Engineer: The site offers a helix of mixed greasy and polar side chains, with charged groups around it. A binder has to cover the nonpolar surface without stranding polar atoms away from water. The target is an ADP ribosyltransferase domain-containing protein from Pseudomonas agarici.

Its sequence is: MKRISPHVKMLTSALNRIIDVAPYKGTAYRGIRGSAEQIEHLYGLYKSNSFYVEPAFMSTTKNKESAQVFEKNTPNNIAFEIIINKGADIKAATQAPSEEEVMLIAGSRFKIDSAMKIENDKHLFKLIQI

The starting minibinder, 92 residues long, is: LSENFSDKMTKEEAEEIVDAIKDLSKEEALEALKAIFKKRNDLAVEKYGYSEEMGEGTYKVYKVVAPMAVNYLFKTGRDAEKTVDYILFMFQ

Modelled complex:
Amino acid sequence: MKRISPHVKMLTSALNRIIDVAPYKGTAYRGIRGSAEQIEHLYGLYKSNSFYVEPAFMSTTKNKESAQVFEKNTPNNIAFEIIINKGADIKAATQAPSEEEVMLIAGSRFKIDSAMKIENDKHLFKLIQI
Amino acid sequence: LSENFSDKMTKEEAEEIVDAIKDLSKEEALEALKAIFKKRNDLAVEKYGYSEEMGEGTYKVYKVVAPMAVNYLFKTGRDAEKTVDYILFMFQ
């Protein structure tokens, strides 16, 4: 079993502290660039009513445009619209300039509530954090 | 940082870190703390072979943990003892 790096331990602790004091509960967005295989996988999870599990820390934004997926000529082709239950509101916690970022703990689990193709050959997955 | 590096931060190490940044400007303290945390992580990887499988790196530490600690130092009026306790908590 590999040991967890100090950065992962420190970030997990910091995010849990933020969440313990004032968890963000609300909508946020994430855009990623994915392969056809990744897109197929997400549709497969949706169709089988399986959870989507994100092994990494997930960065999201309250600002839809900052996800760089919903406008024309943006690099991302997969959009997540996420109902967050326990998120770390980075701007509130750090008092630093931010893209209205909400960060989720590594290993966060989501129900896929809907999955659809949207404009410009992009795909929207509406997620609910469990 | 100490030649006897351990991935568990001691109070003495946290005191050394705070002592290094407590009299700097906010911007200077942030850059110094980022460098200190990066060096600490590099030593841990070298000594223990840590994995970065969680997709997190020094960038997210800069974005969250370093400014939290610096902001706390300044919010407390540069209270070194309280900032030491704050940093030790983050390394739990």

Analyst: All structures and binding effects here are computed, not measured. The binder's third helix runs along target H7, M10, L11, A14 and I18, while its second and fourth helices add contacts. Each design is compared with the parent sequence, meaning the best one so far, and every change is in the binder.

Engineer: Is the V61Q variant worse at binding the target than the parent sequence?

Analyst: Yes, it is predicted to be far worse, so valine stays. Binder V61, in the third helix, rests against target H7. With glutamine, no reliable bound arrangement emerges. A longer, polar side chain may be hard to fit here, but there are no new contacts to confirm that.

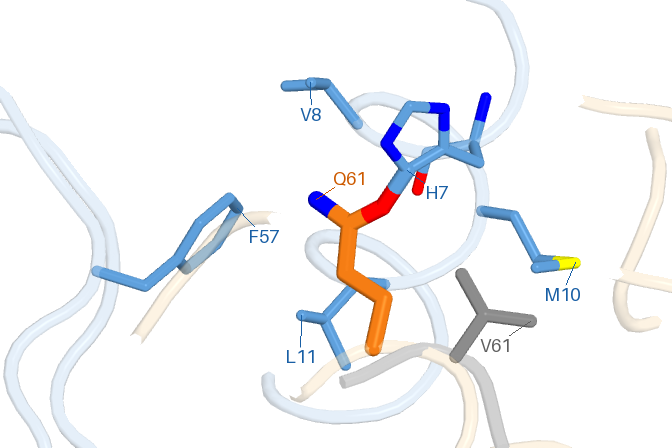
V61Q with target H7, V8, M10, L11 and F57, showing the old side chain in gray, the new one in orange and target residues in blue. Throughout, dashed lines are the polar contacts of just the one model drawn; the text counts only contacts that most of the models share.

Engineer: Would K8L leave the binder binding the target any differently?

Analyst: Yes, more strongly in the prediction, and this design becomes the parent sequence. Neither lysine nor leucine at this loop position keeps a contact with the target. Elsewhere, binder N41 gains a hydrogen bond to target S5, binder V64 meets target I90, and binder F89 gains a backbone hydrogen bond to target R17. The benefit seems indirect, and the contacts don't show how it arises.

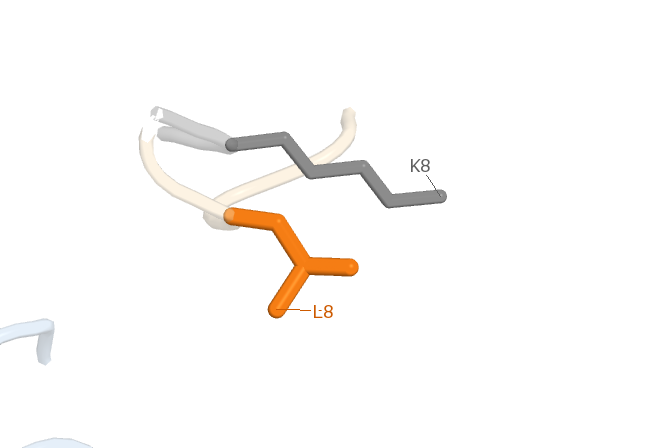
K8L, with no target residue near enough to draw.

Engineer: Could you tell me whether F89Y is likely to hurt the interaction?

Analyst: The predicted interaction stays about the same, and the change is not kept. In the fourth helix, either ring lies against target R17, and the backbone hydrogen bond to that residue persists. Tyrosine's extra hydroxyl finds no new partner.

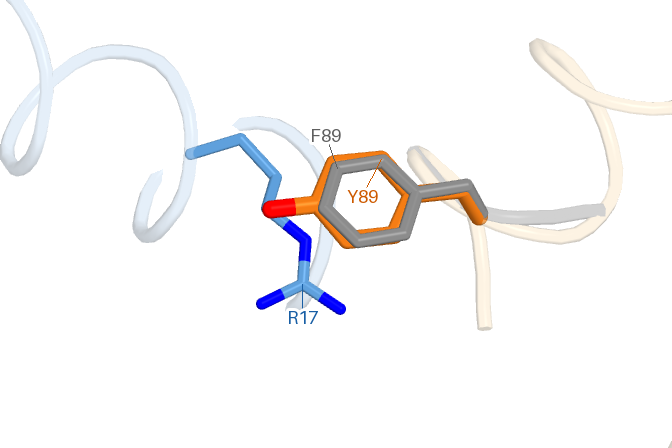
F89Y beside target R17.

Engineer: Would G49W make the binder better?

Analyst: Probably not; predicted binding looks far worse, so glycine stays. Binder G49 sits in the loop after the second helix and has no lasting target contact. The tryptophan design has no dependable placement on the target. Glycine allows turns that other residues resist, so backbone strain or sheer bulk could be responsible.

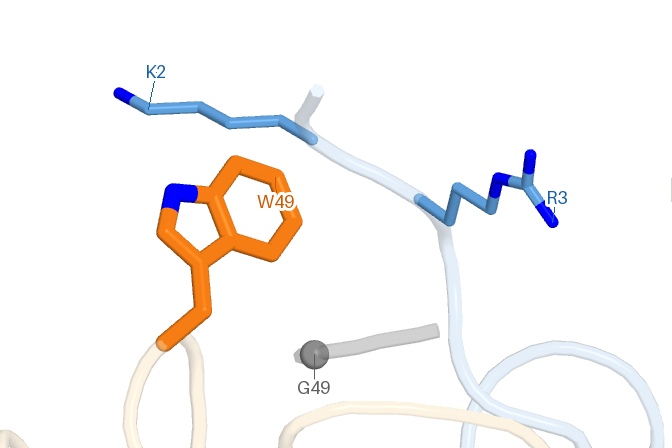
G49W laid onto the parent's pose, with target K2 and R3.

Engineer: I'm worried D7N might wreck binding. Should I be?

Analyst: No, it seems to leave predicted binding alone. Binder D7, in a loop, forms a salt bridge with target K9. Neutral asparagine instead hydrogen-bonds to the backbone of target I4 and touches target P6 and K9. Binder L8 also reaches target K9, while binder Y48 leaves target R3. These exchanges may cancel, and the parent stands.

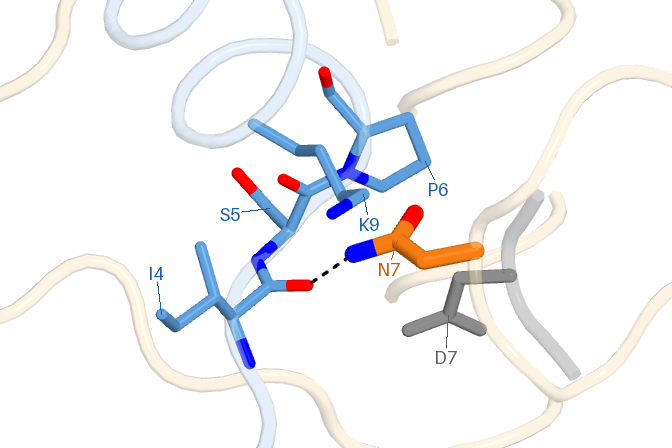
D7N with target I4, S5, P6 and K9.

Engineer: Is the effect of F37R on affinity positive, negative, or null?

Analyst: Strongly negative, as computed, so it is dropped. Binder F37, in the second helix, lies against target M10 and makes a backbone hydrogen bond to target H7. Arginine yields no trustworthy complex. Putting a charge where an aromatic ring meets methionine plausibly disrupts nonpolar packing, though it could also disturb the binder's fold.

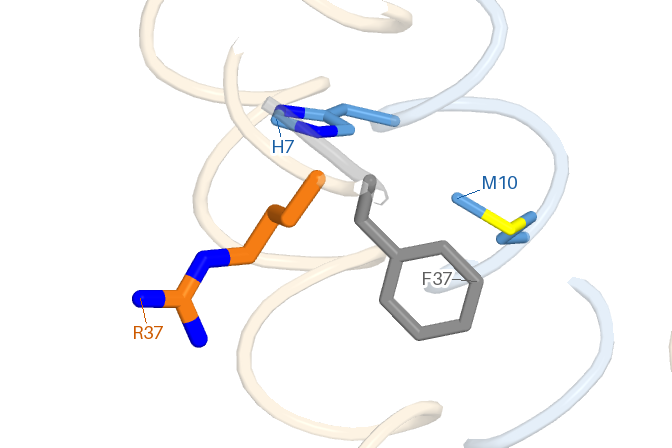
F37R laid onto the parent's pose, with target H7 and M10.

Engineer: Is the V65E variant worse at binding than the parent sequence?

Analyst: Yes, far worse by prediction, and valine remains. Binder V65, in the third helix, nestles against target M10 and L11. The glutamate design cannot be placed with confidence. Those two greasy neighbours offer a carboxylate nothing to replace the water it would shed, which probably explains the loss.

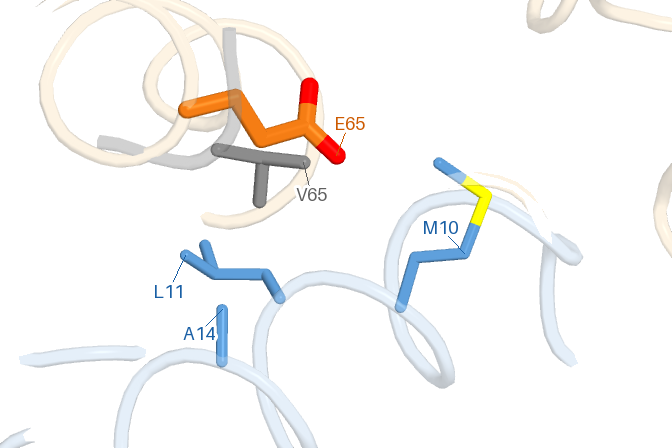
V65E with target M10, L11 and A14.

Engineer: Would F89D make the binder hold the target any differently?

Analyst: Yes, it is expected to bind more weakly, so it is set aside. Aspartate forms a salt bridge with target R17 in place of the ring contact and backbone hydrogen bond. The binder shifts, its F37 losing target H7 and M10, and its N41 losing target S5. Since tyrosine is tolerated here, a broad ring against arginine seems more useful than an opposite charge.

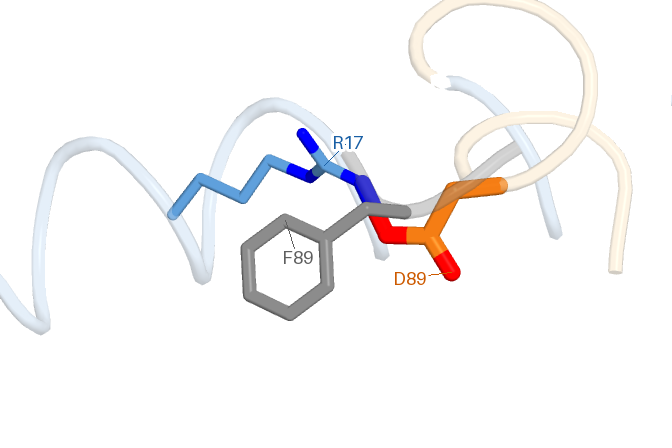
F89D beside target R17.

Engineer: Is V61T likely to hurt the interaction?

Analyst: Yes, it likely does, according to the prediction, and it is not adopted. Threonine keeps valine's contact with target H7 and adds a hydrogen bond to that residue's backbone. The two side chains are nearly the same shape, so polarity is the likely cost. Together with the glutamine result, this suggests that binder position 61 prefers a nonpolar group.

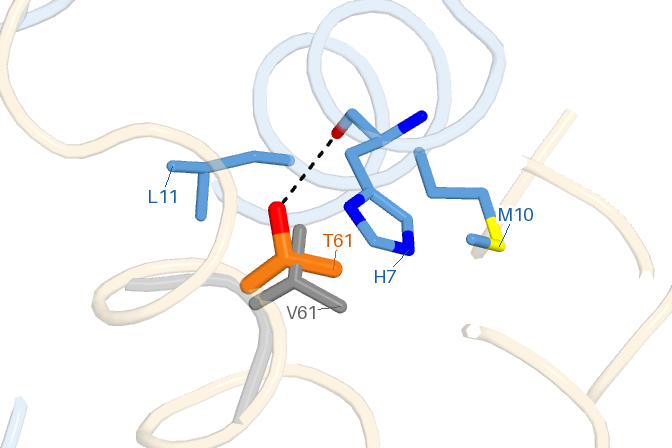
V61T with target H7, M10 and L11.

Engineer: Would D7L make the binder better?

Analyst: Probably not; computed binding looks unchanged, and the parent stays. Leucine replaces the salt bridge to target K9 with simple packing against it, and a backbone hydrogen bond between binder M90 and target A14 disappears. The charge pair again appears dispensable.

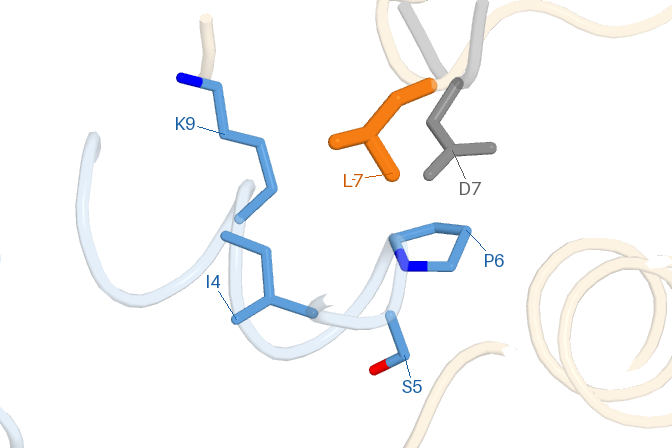
D7L with target I4, S5, P6 and K9.

Engineer: Should I worry that D7G might wreck binding?

Analyst: No, modelled binding is about the same, so the parent is retained. Glycine gives up the salt bridge and only grazes target P6 and K9, while binder Y48 loses target R3. With asparagine, leucine and glycine all tolerated, this side chain probably contributes little.

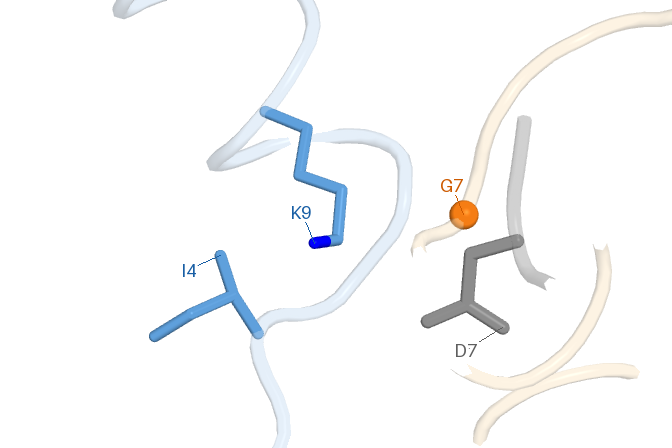
D7G with target I4 and K9.

Engineer: Is the effect of K60S on affinity positive, negative, or null?

Analyst: Essentially null in the prediction, so lysine stays. From the third helix, binder K60 stretches across target L11, F57 and M103; serine reaches only L11. Binder N71 also loses its hydrogen bond to the backbone of target T94. New contacts may compensate: binder M54 meets target I4, and binder M68 meets target A14 and A93.

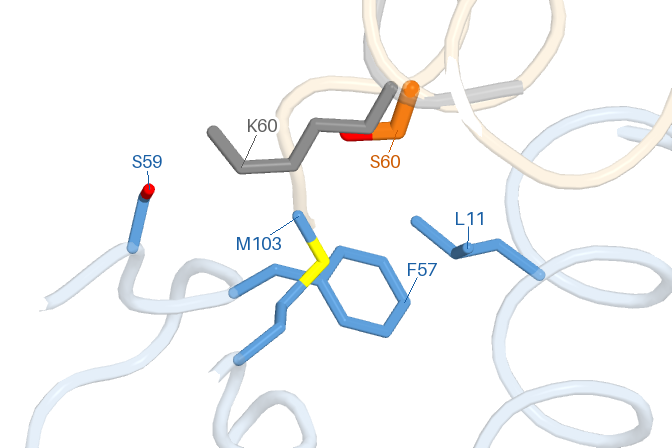
K60S with target L11, F57, S59 and M103.

Engineer: Is the K63R variant worse at binding than the parent sequence?

Analyst: No, it is predicted to be equivalent, and it is not carried forward. Either positive side chain at this third-helix position forms a salt bridge with target E101. Binder M68 gains a contact with target A14, without evident benefit.

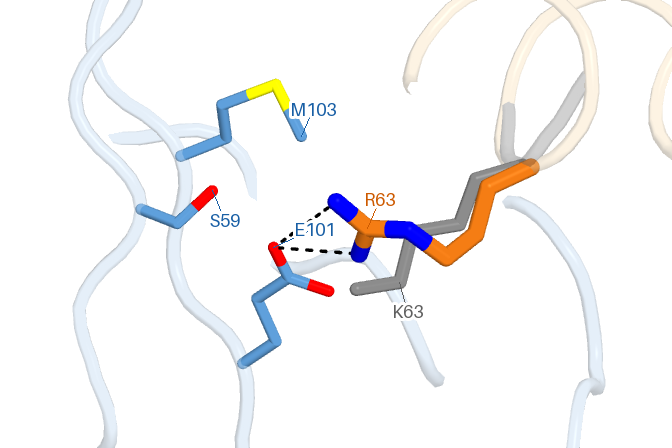
K63R with target S59, E101 and M103.

Engineer: Would V64A leave the binder binding any differently?

Analyst: Yes, it is predicted to bind far more strongly, and it becomes the parent sequence, keeping K8L. Binder V64, in the third helix, presses on target L11 and I90, whereas alanine only brushes target I18, I90 and T94. The binder settles into a different position. Its A44 gains target H7 and its Y48 gains target S5 and P6, while its F37 loses target H7 and M10 and its N41 loses the bond to target S5. Alanine itself contacts little, so I infer that removing bulk allows a better overall fit. Its greater liking for helices may also help.

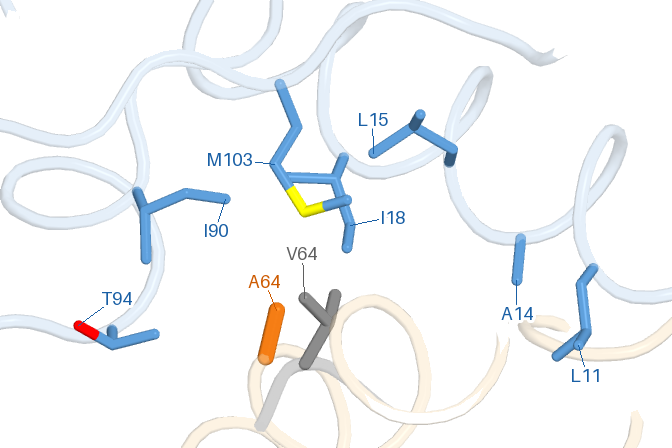
V64A with target L11, A14, L15, I18, I90, T94 and M103.

Engineer: Could you tell me whether G57F is likely to hurt the interaction?

Analyst: It is expected to hurt it badly, so glycine stays. Binder G57, in the third helix, just skims target F57 and M103. The new ring contacts target F57 and S59. Binder K60 trades its contact with target S59 for a salt bridge to target E101, binder V61 loses target F57, and binder M68 loses target T94. The ring may act as a wedge, making its own contacts at the expense of others along the helix.

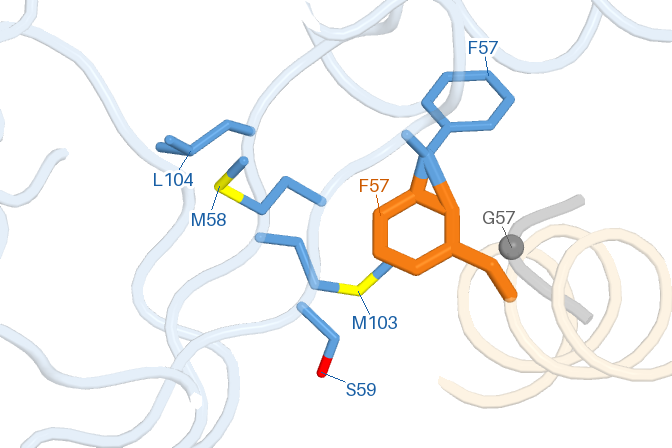
Binder G57F with target F57, M58, S59, M103 and L104.

Engineer: Would M54E make the binder better?

Analyst: Probably not; predicted binding looks unchanged, and methionine remains. Both side chains touch target A56 from early in the third helix, and binder R40 gains a contact with target M10. This position may be exposed enough for glutamate to keep its charge in water, unlike binder position 65.

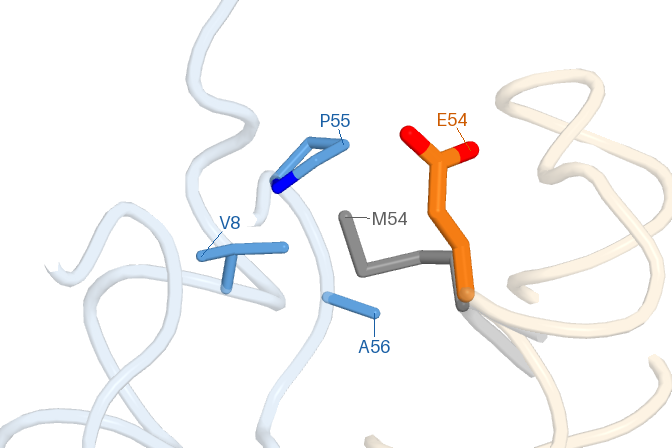
M54E with target V8, P55 and A56.

Engineer: I'm worried T58S might wreck binding. Should I be?

Analyst: No, it seems to leave computed binding alone, and the parent stands. Binder T58, in the third helix, touches target H7, L11 and F57. Serine, one methyl group smaller, keeps only the last. Binder M54 gains target V8 and binder V61 gains target L15, perhaps making up the difference.

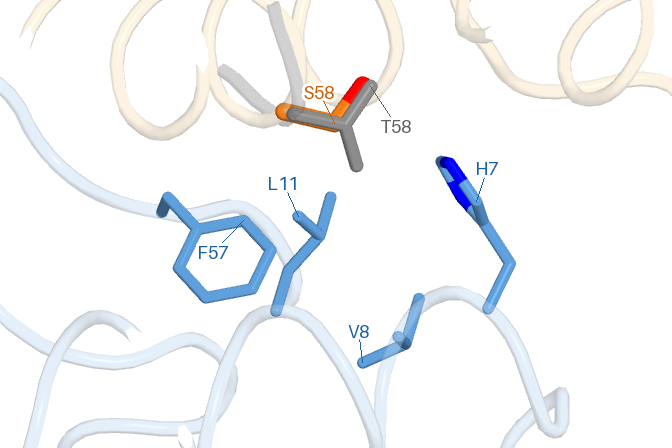
T58S with target H7, V8, L11 and F57.

Engineer: Which design comes out best overall?

Analyst: The one carrying K8L and V64A. It is predicted to bind far better than the start, with a confidently modelled interface.

Its sequence is: LSENFSDLMTKEEAEEIVDAIKDLSKEEALEALKAIFKKRNDLAVEKYGYSEEMGEGTYKVYKAVAPMAVNYLFKTGRDAEKTVDYILFMFQ

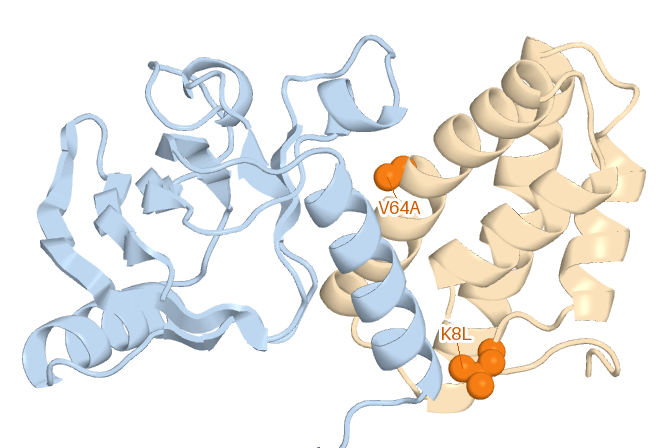
The whole complex, with the target pale blue, the binder pale orange, and the K8L and V64A side chains as orange spheres.

Engineer: What does this target want from a binder?

Analyst: The predictions favor a largely nonpolar face that fits closely. Binder T58, V61, Y62 and F91 together cover target H7, M10, L11, A14 and F57, and binder M68 covers target I18, A93 and T94. Hydrogen bonds accompany that packing, from binder Y50 to target S5 and H7, binder Y62 to target H7, and binder N71 to the backbone of target T94.

On the binder, they favor small residues at 57 and 64, nonpolar valine at 61 and 65, an aromatic ring at 89 against target R17, and leucine over lysine at 8. They also favor keeping G49 and F37, though the evidence for those, and for 61, 65 and 89, precedes the shift that comes with V64A. Binder positions 7, 54, 58, 60 and 63 tolerate the changes tried.

The predictions argue against large rings at binder positions 49 and 57, polar groups at 61, arginine at 37, and acids at 65 and 89. An added hydrogen bond or salt bridge does not by itself improve predicted binding; the fit of the whole face seems to matter more.